# Side-chain replacements in an antibody Fv modelled against an Adhaeribacter ACT domain-containing protein

The target is an ACT domain-containing protein from Adhaeribacter.

Target sequence: MSTKSQNNDLLKTPDETNQYIFVVESEDSLHISIRLYNIFSRRRIPVLDFQTSRLNGGERQRMLIIIEETKENVLKLQSQLLRQVEVITVNLFEPVSEKTGF

Starting Fv, with heavy chain (HC) and light chain (LC) each numbered sequentially: VH: EVQLQQSGAELVRPGASVKLSCTTSGFDFDDLIIHWVKQRPEQGLEWIGRLQPEYGLTKYDPKFQGKATITVDTSSNTAYLHLSSLTSEDTAVYYCDGIEQDDRDVYWGPGTSVTVSS VL: DIVMTQSPSSLTVTTGEKVTMTCKSSQSLLNENQLILLLTWYQQKPGQSPKLLIYWASYRASGVPDRFTGSGSGTDFTLSISGVQAEDLAVYYCQNENSRAATFGAGTKLELK

Predicted complex (target, then binder):
Amino acid sequence: MSTKSQNNDLLKTPDETNQYIFVVESEDSLHISIRLYNIFSRRRIPVLDFQTSRLNGGERQRMLIIIEETKENVLKLQSQLLRQVEVITVNLFEPVSEKTGF
Amino acid sequence: EVQLQQSGAELVRPGASVKLSCTTSGFDFDDLIIHWVKQRPEQGLEWIGRLQPEYGLTKYDPKFQGKATITVDTSSNTAYLHLSSLTSEDTAVYYCDGIEQDDRDVYWGPGTSVTVSS
Amino acid sequence: DIVMTQSPSSLTVTTGEKVTMTCKSSQSLLNENQLILLLTWYQQKPGQSPKLLIYWASYRASGVPDRFTGSGSGTDFTLSISGVQAEDLAVYYCQNENSRAATFGAGTKLELK
């Protein structure tokens, strides 16, 4: 398999990036979605998709957040999200991706 | 250098109230989670509650509901622990700690001794 | 509420020995799609504030010697010290944390002969 990057192969190879999906459930509170978005914005992580839905008659919120990052940084982000007040669960998924993509 | 400074020892009477302080320096206060922790003499650590300073959000262990109140003054990077209706059961050292939200480190204050004399 | 149970309550050992202590949660701490555990080990030496040793169940904090090893998952967690030294005399606490609570175990006291 040949590498595709010619500039920074050594810097990218140990910390390969992938797409990750966070599905976060929280209590329904004012500004929770903005607070969670700010976690990514402050780290200058581009958010590929951010969706919010209200559940159970408005007692809960669910946020779907898609980013591209290294596994290491994603684990730190999961830790930070789990500590946010009103957050109940943080589920992490890796979508199926093609070997050459992404 | 990150430091947590705590207020001095308190000797108080039963039924009184006390306000303890925890001031941070050397780190962005809004990027910490502050915990208050109780340790009675020769006993283990008990979590009292937490504060997210950026938004002023708090959560408490149910055992301390009505006993403890956590407040914040963001202009001085200071968290406070208010203890009410003191009894001999409240005699303890009270720690604050600051946890970096991405788990990089946890900083503990030196503790404040509270003695409730009957 | 999750209860954290530590054992043994105390240990007396000789320098150079391997020490193992455990922390057991009343409920599984791992969510099916959660890759990290907010389970922490602290060291508290006599007269001092606690100090971070292990985070995420198995990651050593900065400056912690590699003789300290955290492991475990689900309900059963272990802190091991290979080759105990005099400076390791302390009480060791485990803690589970989430957005609602941060529960400590009762501690394991380590003493040297």

All structures and outcomes here are computational predictions, not laboratory measurements.

## HC tyrosine 55 to arginine and LC leucine 38 to valine

This variant is predicted to bind much more weakly than the starting design, with no reliable pose. HC Tyr55 lies against target Arg35, which may repel another arginine. LC Leu38 covers target Ser79, Leu82 and Arg83, a patch the shorter valine may not span.

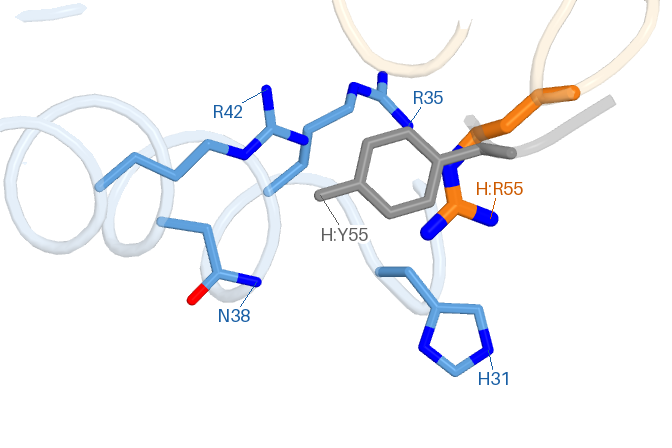
HC tyrosine 55 (gray) to arginine (orange), with target His31, Arg35, Asn38 and Arg42 (blue). Only one of the repeated predictions is pictured each time, with dashes for its possible hydrogen bonds; the description keeps to bonds found in a majority of the models.

## HC leucine 57 to methionine and LC leucine 38 to alanine

The modelled interface deteriorates sharply, leaving the pose uncertain. HC Leu57 rests on target Arg35 and Val85, and methionine retains its nonpolar character. Alanine removes most of the LC Leu38 side chain, plausibly the greater loss.

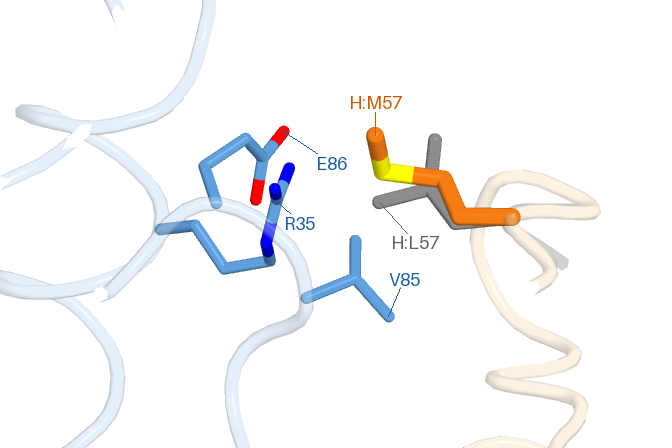
HC leucine 57 to methionine, with target Arg35, Val85 and Glu86.

## HC glutamine 52 to glutamate and HC aspartate 102 to glutamate

These replacements are predicted to impair binding severely, and no dependable pose emerges. HC Gln52 hydrogen-bonds to target Gln84, and glutamate lacks its side-chain donor. Lengthening HC Asp102 preserves the charge but may misalign its salt bridge with target Arg43.

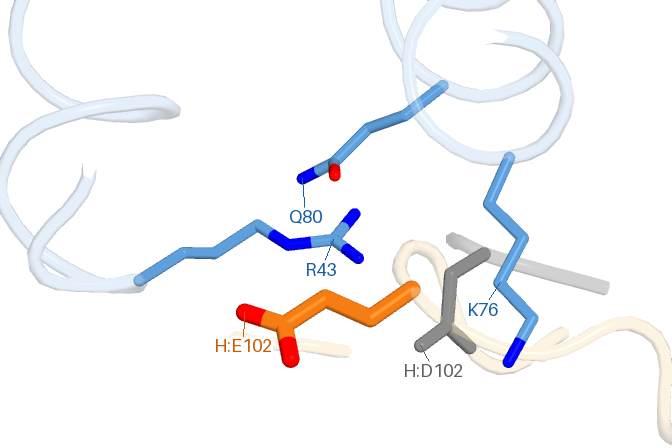
HC aspartate 102 to glutamate, with target Arg43, Lys76 and Gln80.

## HC isoleucine 33 to glutamine and LC glutamine 34 to valine

Predicted binding is far weaker, and the Fv cannot be placed with confidence. HC Ile33 only grazes target Arg83, while LC Gln34 leans on target Leu82. Added polarity at the first site or shorter reach at the second could be responsible.

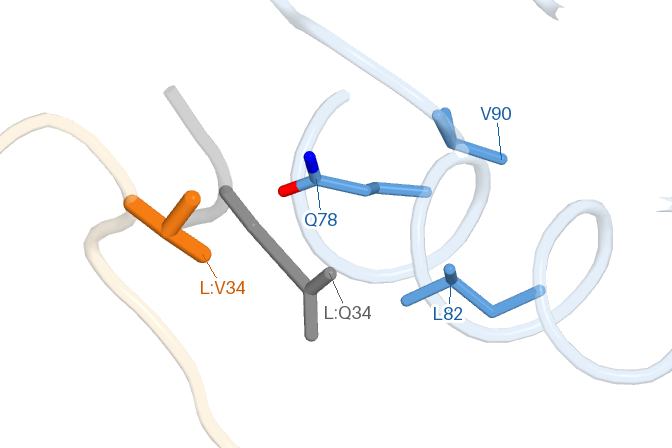
LC glutamine 34 to valine, overlaid on the earlier pose, with target Gln78, Leu82 and Val90.

## HC arginine 50 to tyrosine

This replacement alone is predicted to impair binding greatly, leaving no settled pose. HC Arg50 hydrogen-bonds to the backbone of target Arg83. A rigid phenol probably cannot reproduce the way the long, flexible arginine presents its donors to a carbonyl.

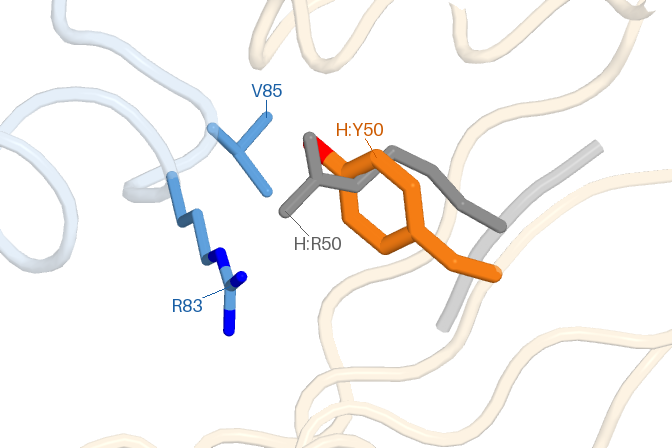
HC arginine 50 to tyrosine, with target Arg83 and Val85.

## HC arginine 50 to tryptophan and LC arginine 100 to lysine

The modelled interface deteriorates drastically and has no reliable geometry. LC Arg100 scarcely contacts target Ile88, and lysine keeps its charge. Given the tyrosine result, the likelier cause is another aromatic ring displacing the bond from HC Arg50 to target Arg83.

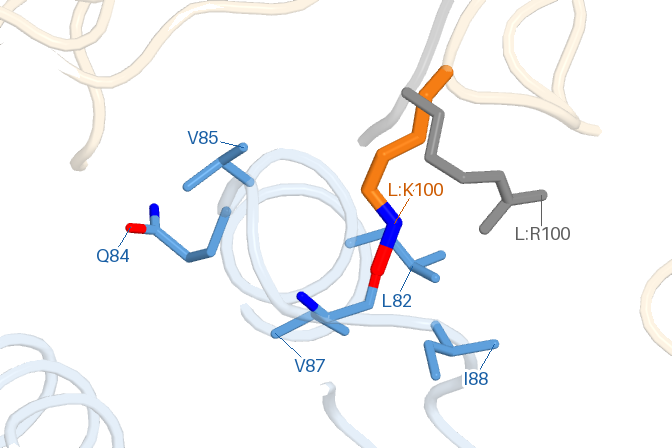
LC arginine 100 to lysine, with target Leu82, Gln84, Val85, Val87 and Ile88.

## HC leucine 57 to isoleucine and LC asparagine 98 to arginine

The variant is predicted to bind far more weakly, without a well-defined pose. Isoleucine shifts the branching of HC Leu57 beside target Arg35 and Val85. LC Asn98 only brushes target Leu82, where a large cation may be hard to accommodate.

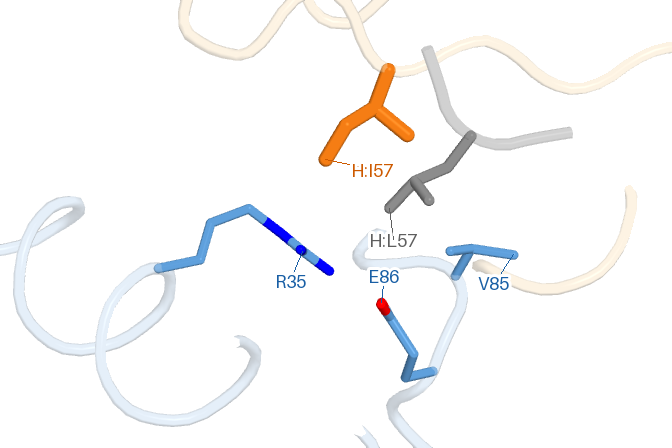
HC leucine 57 to isoleucine, with target Arg35, Val85 and Glu86.

## HC glutamine 52 to leucine and HC aspartate 103 to glutamate

Together these are predicted to impair binding. HC Glu103 keeps the salt bridge to target Arg83 and adds a hydrogen bond to target Ser79. However, HC Leu52 can only pack against target Gln84, and HC Gln101 also loses its bond to that residue. Depriving this amide of both partners may outweigh the gain. The starting Fv remains the working design.

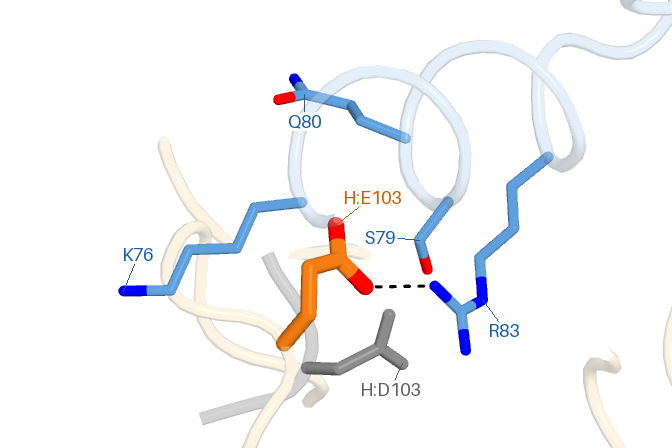
HC aspartate 103 to glutamate, with the earlier binder overlaid on the new pose beside target Lys76, Ser79, Gln80 and Arg83.

## LC isoleucine 36 to leucine and LC tyrosine 59 to histidine

Weaker binding is predicted. LC Ile36 sits on target helix residues Leu75, Gln78, Ser79 and Leu82, whereas leucine contacts only Gln78 and Ser79. The neighbouring LC Leu35 also loses its backbone bond to target Gln78, suggesting a poorer fit of the loop. Neither residue at LC 59 makes a steady contact.

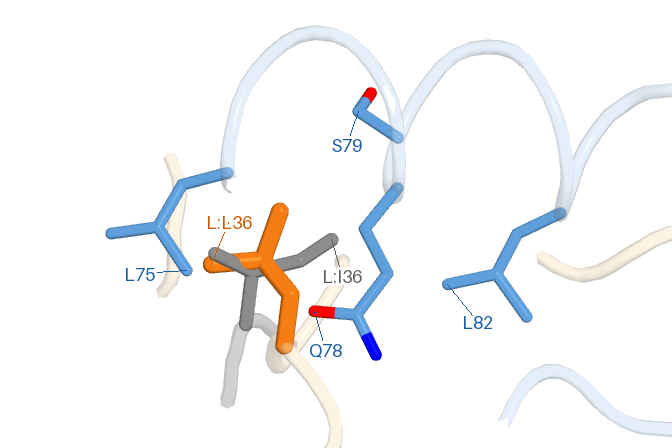
LC isoleucine 36 to leucine, with target Leu75, Gln78, Ser79 and Leu82.

## LC isoleucine 36 to valine

The modelled interface improves, and this variant becomes the working design. Valine gives up target Leu82 but keeps Leu75, Gln78 and Ser79, and its backbone now hydrogen-bonds to Gln78. A smaller side chain that is still β-branched may let the loop settle closer to the helix. The improvement comes despite HC Gln101 losing its bond to target Gln84.

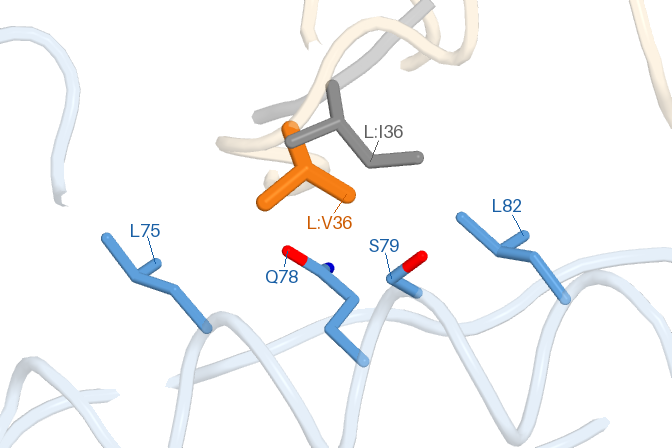
LC isoleucine 36 to valine, with target Leu75, Gln78, Ser79 and Leu82.

## HC tyrosine 55 to phenylalanine and LC valine 36 to phenylalanine

This pair is predicted to bind much more weakly than the working design, and its pose is unresolved. Phenylalanine lacks the hydroxyl with which HC Tyr55 can now bond to target Asn38. At LC 36, a ring probably crowds the target helix that valine fits.

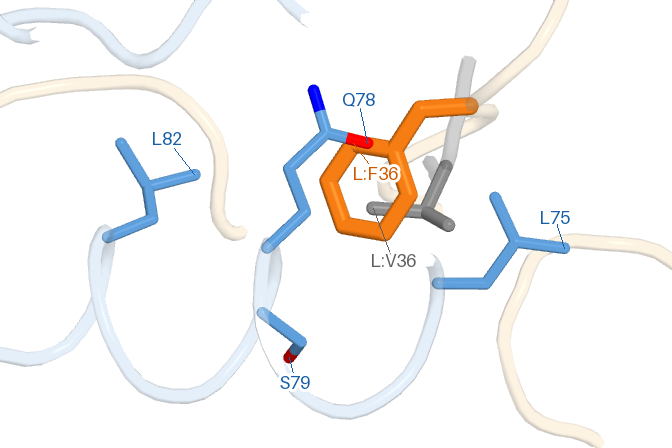
LC valine 36 to phenylalanine, with target Leu75, Gln78, Ser79 and Leu82.

## HC leucine 57 to tyrosine and LC leucine 35 to aspartate

The modelled interface deteriorates. HC Tyr57 retains the contacts with target Arg35 and Val85. LC Asp35 gains a salt bridge to target Lys71 but no longer touches target Leu75, and LC Asn33 loses a backbone bond to target Gln78. A carboxylate against target Leu92 may be costly to desolvate, although the tyrosine could also contribute.

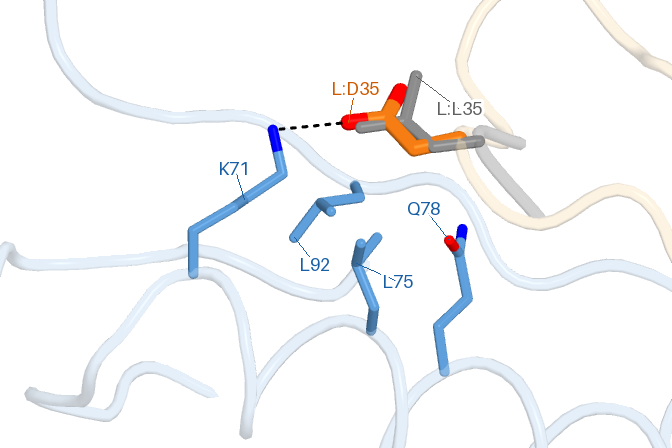
LC leucine 35 to aspartate, with target Lys71, Leu75, Gln78 and Leu92.

## HC aspartate 102 to arginine and LC asparagine 31 to glycine

The variant is predicted to bind more tightly, and both replacements join LC Val36 in the working design. HC Asp102 had by now come to rest against target Lys76. Arginine instead packs along target Arg43 and forms backbone-mediated hydrogen bonds with Arg42 and Arg43, which may offset the nearby like charge.

HC Asp103 switches its salt bridge from target Arg83 to Lys76, and HC Gln101 regains target Gln84. LC 31 has no steady contact before or after, but an indirect effect of glycine cannot be excluded.

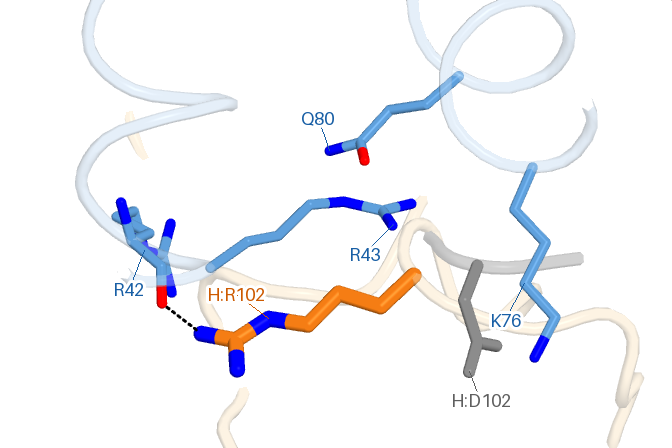
HC aspartate 102 to arginine, with target Arg42, Arg43, Lys76 and Gln80.

## HC arginine 104 to serine and LC leucine 35 to serine

These replacements are predicted to improve binding, and both are carried forward. HC Arg104 had no steady partner, whereas serine hydrogen-bonds to target Ser79 and Arg83. HC Glu100 and Gln101 gain backbone bonds to the same helix, suggesting that their loop sits more snugly.

LC Ser35 sheds the packing on target Leu75 and Leu92 but keeps its backbone bond to Gln78. Leucine is therefore dispensable in this context, though neither serine is tested alone.

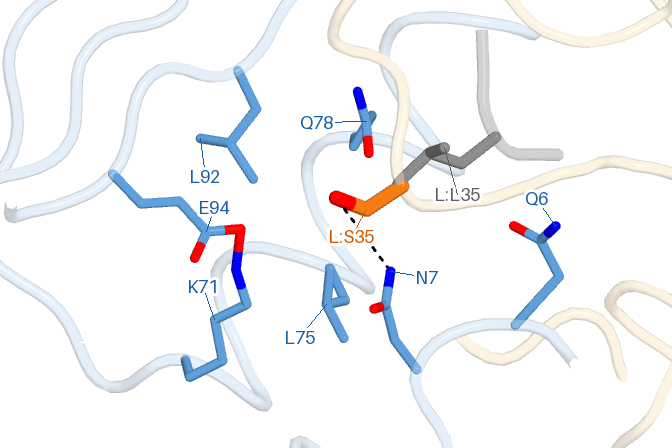
LC leucine 35 to serine, with target Gln6, Asn7, Lys71, Leu75, Gln78, Leu92 and Glu94.

## HC glutamate 54 to phenylalanine and HC arginine 102 to aspartate

The modelled interface deteriorates greatly, and the pose shifts. HC Glu54 forms a salt bridge with target Arg42, while phenylalanine finds no lasting contact. HC Asp102 pairs with target Lys76 but gives up arginine's packing on Arg43 and Gln80. Backbone bonds from HC Glu100 and Gln101 to the target helix also disappear. Either replacement may drive the shift, and neither is kept.

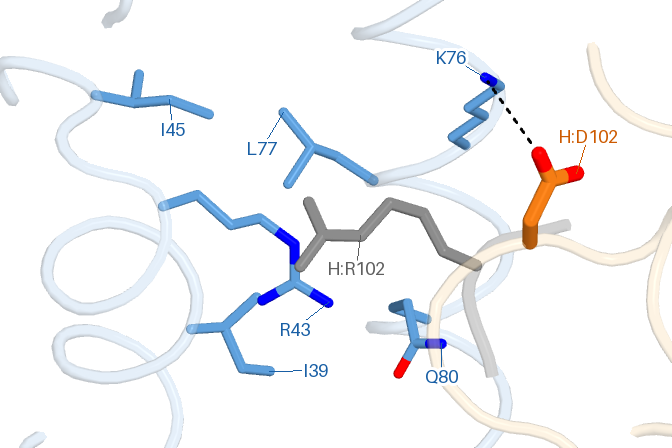
HC arginine 102 to aspartate, with target Ile39, Arg43, Ile45, Lys76, Leu77 and Gln80.

## The resulting design

The best design carries HC Arg102 and Ser104 with LC Gly31, Ser35 and Val36. It has a confidently modelled interface and is predicted to bind far more tightly than the starting Fv.

Final sequence: VH: EVQLQQSGAELVRPGASVKLSCTTSGFDFDDLIIHWVKQRPEQGLEWIGRLQPEYGLTKYDPKFQGKATITVDTSSNTAYLHLSSLTSEDTAVYYCDGIEQRDSDVYWGPGTSVTVSS VL: DIVMTQSPSSLTVTTGEKVTMTCKSSQSLLGENQSVLLLTWYQQKPGQSPKLLIYWASYRASGVPDRFTGSGSGTDFTLSISGVQAEDLAVYYCQNENSRAATFGAGTKLELK

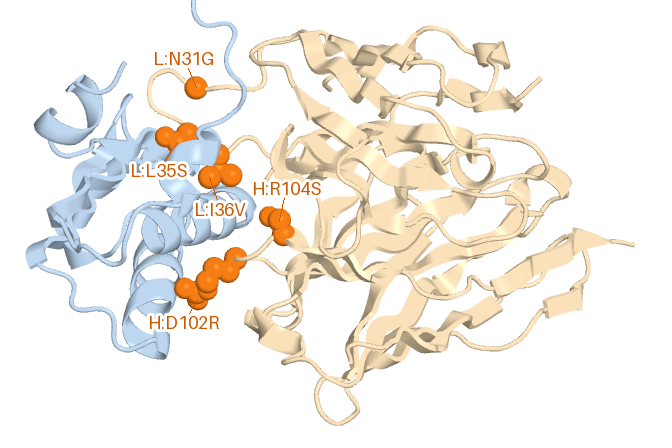
The final complex, with the target pale blue, the binder pale orange and the replaced side chains as orange spheres.

## What the predictions favor against this target

The interface centres on the target stretch from Leu75 to Gln84. The predictions favor compact, β-branched valine at LC 36, with LC Leu38 and Trp56 covering the adjacent helix surface. Target Arg83 is held by a backbone bond from HC Arg50, a salt bridge from LC Glu97 and a hydrogen bond from the small HC Ser104. Target Gln84 takes amide partners at HC 52 and 101.

Around this core, acidic HC Asp31, Glu54 and Asp103 meet target Arg43, Arg42 and Lys76, respectively, and HC Tyr55 and Leu57 pack on target Arg35. Charge alone is an incomplete guide, since HC Arg102 is accommodated beside target arginines, whereas the variant with a new salt bridge at LC 35 fares worse.

The clearest thing to avoid is an aromatic residue at HC 50. Paired replacements also caution, less conclusively, against shortening LC Leu38, placing leucine or phenylalanine at LC 36, and removing the polar groups of HC Gln52 or Glu54.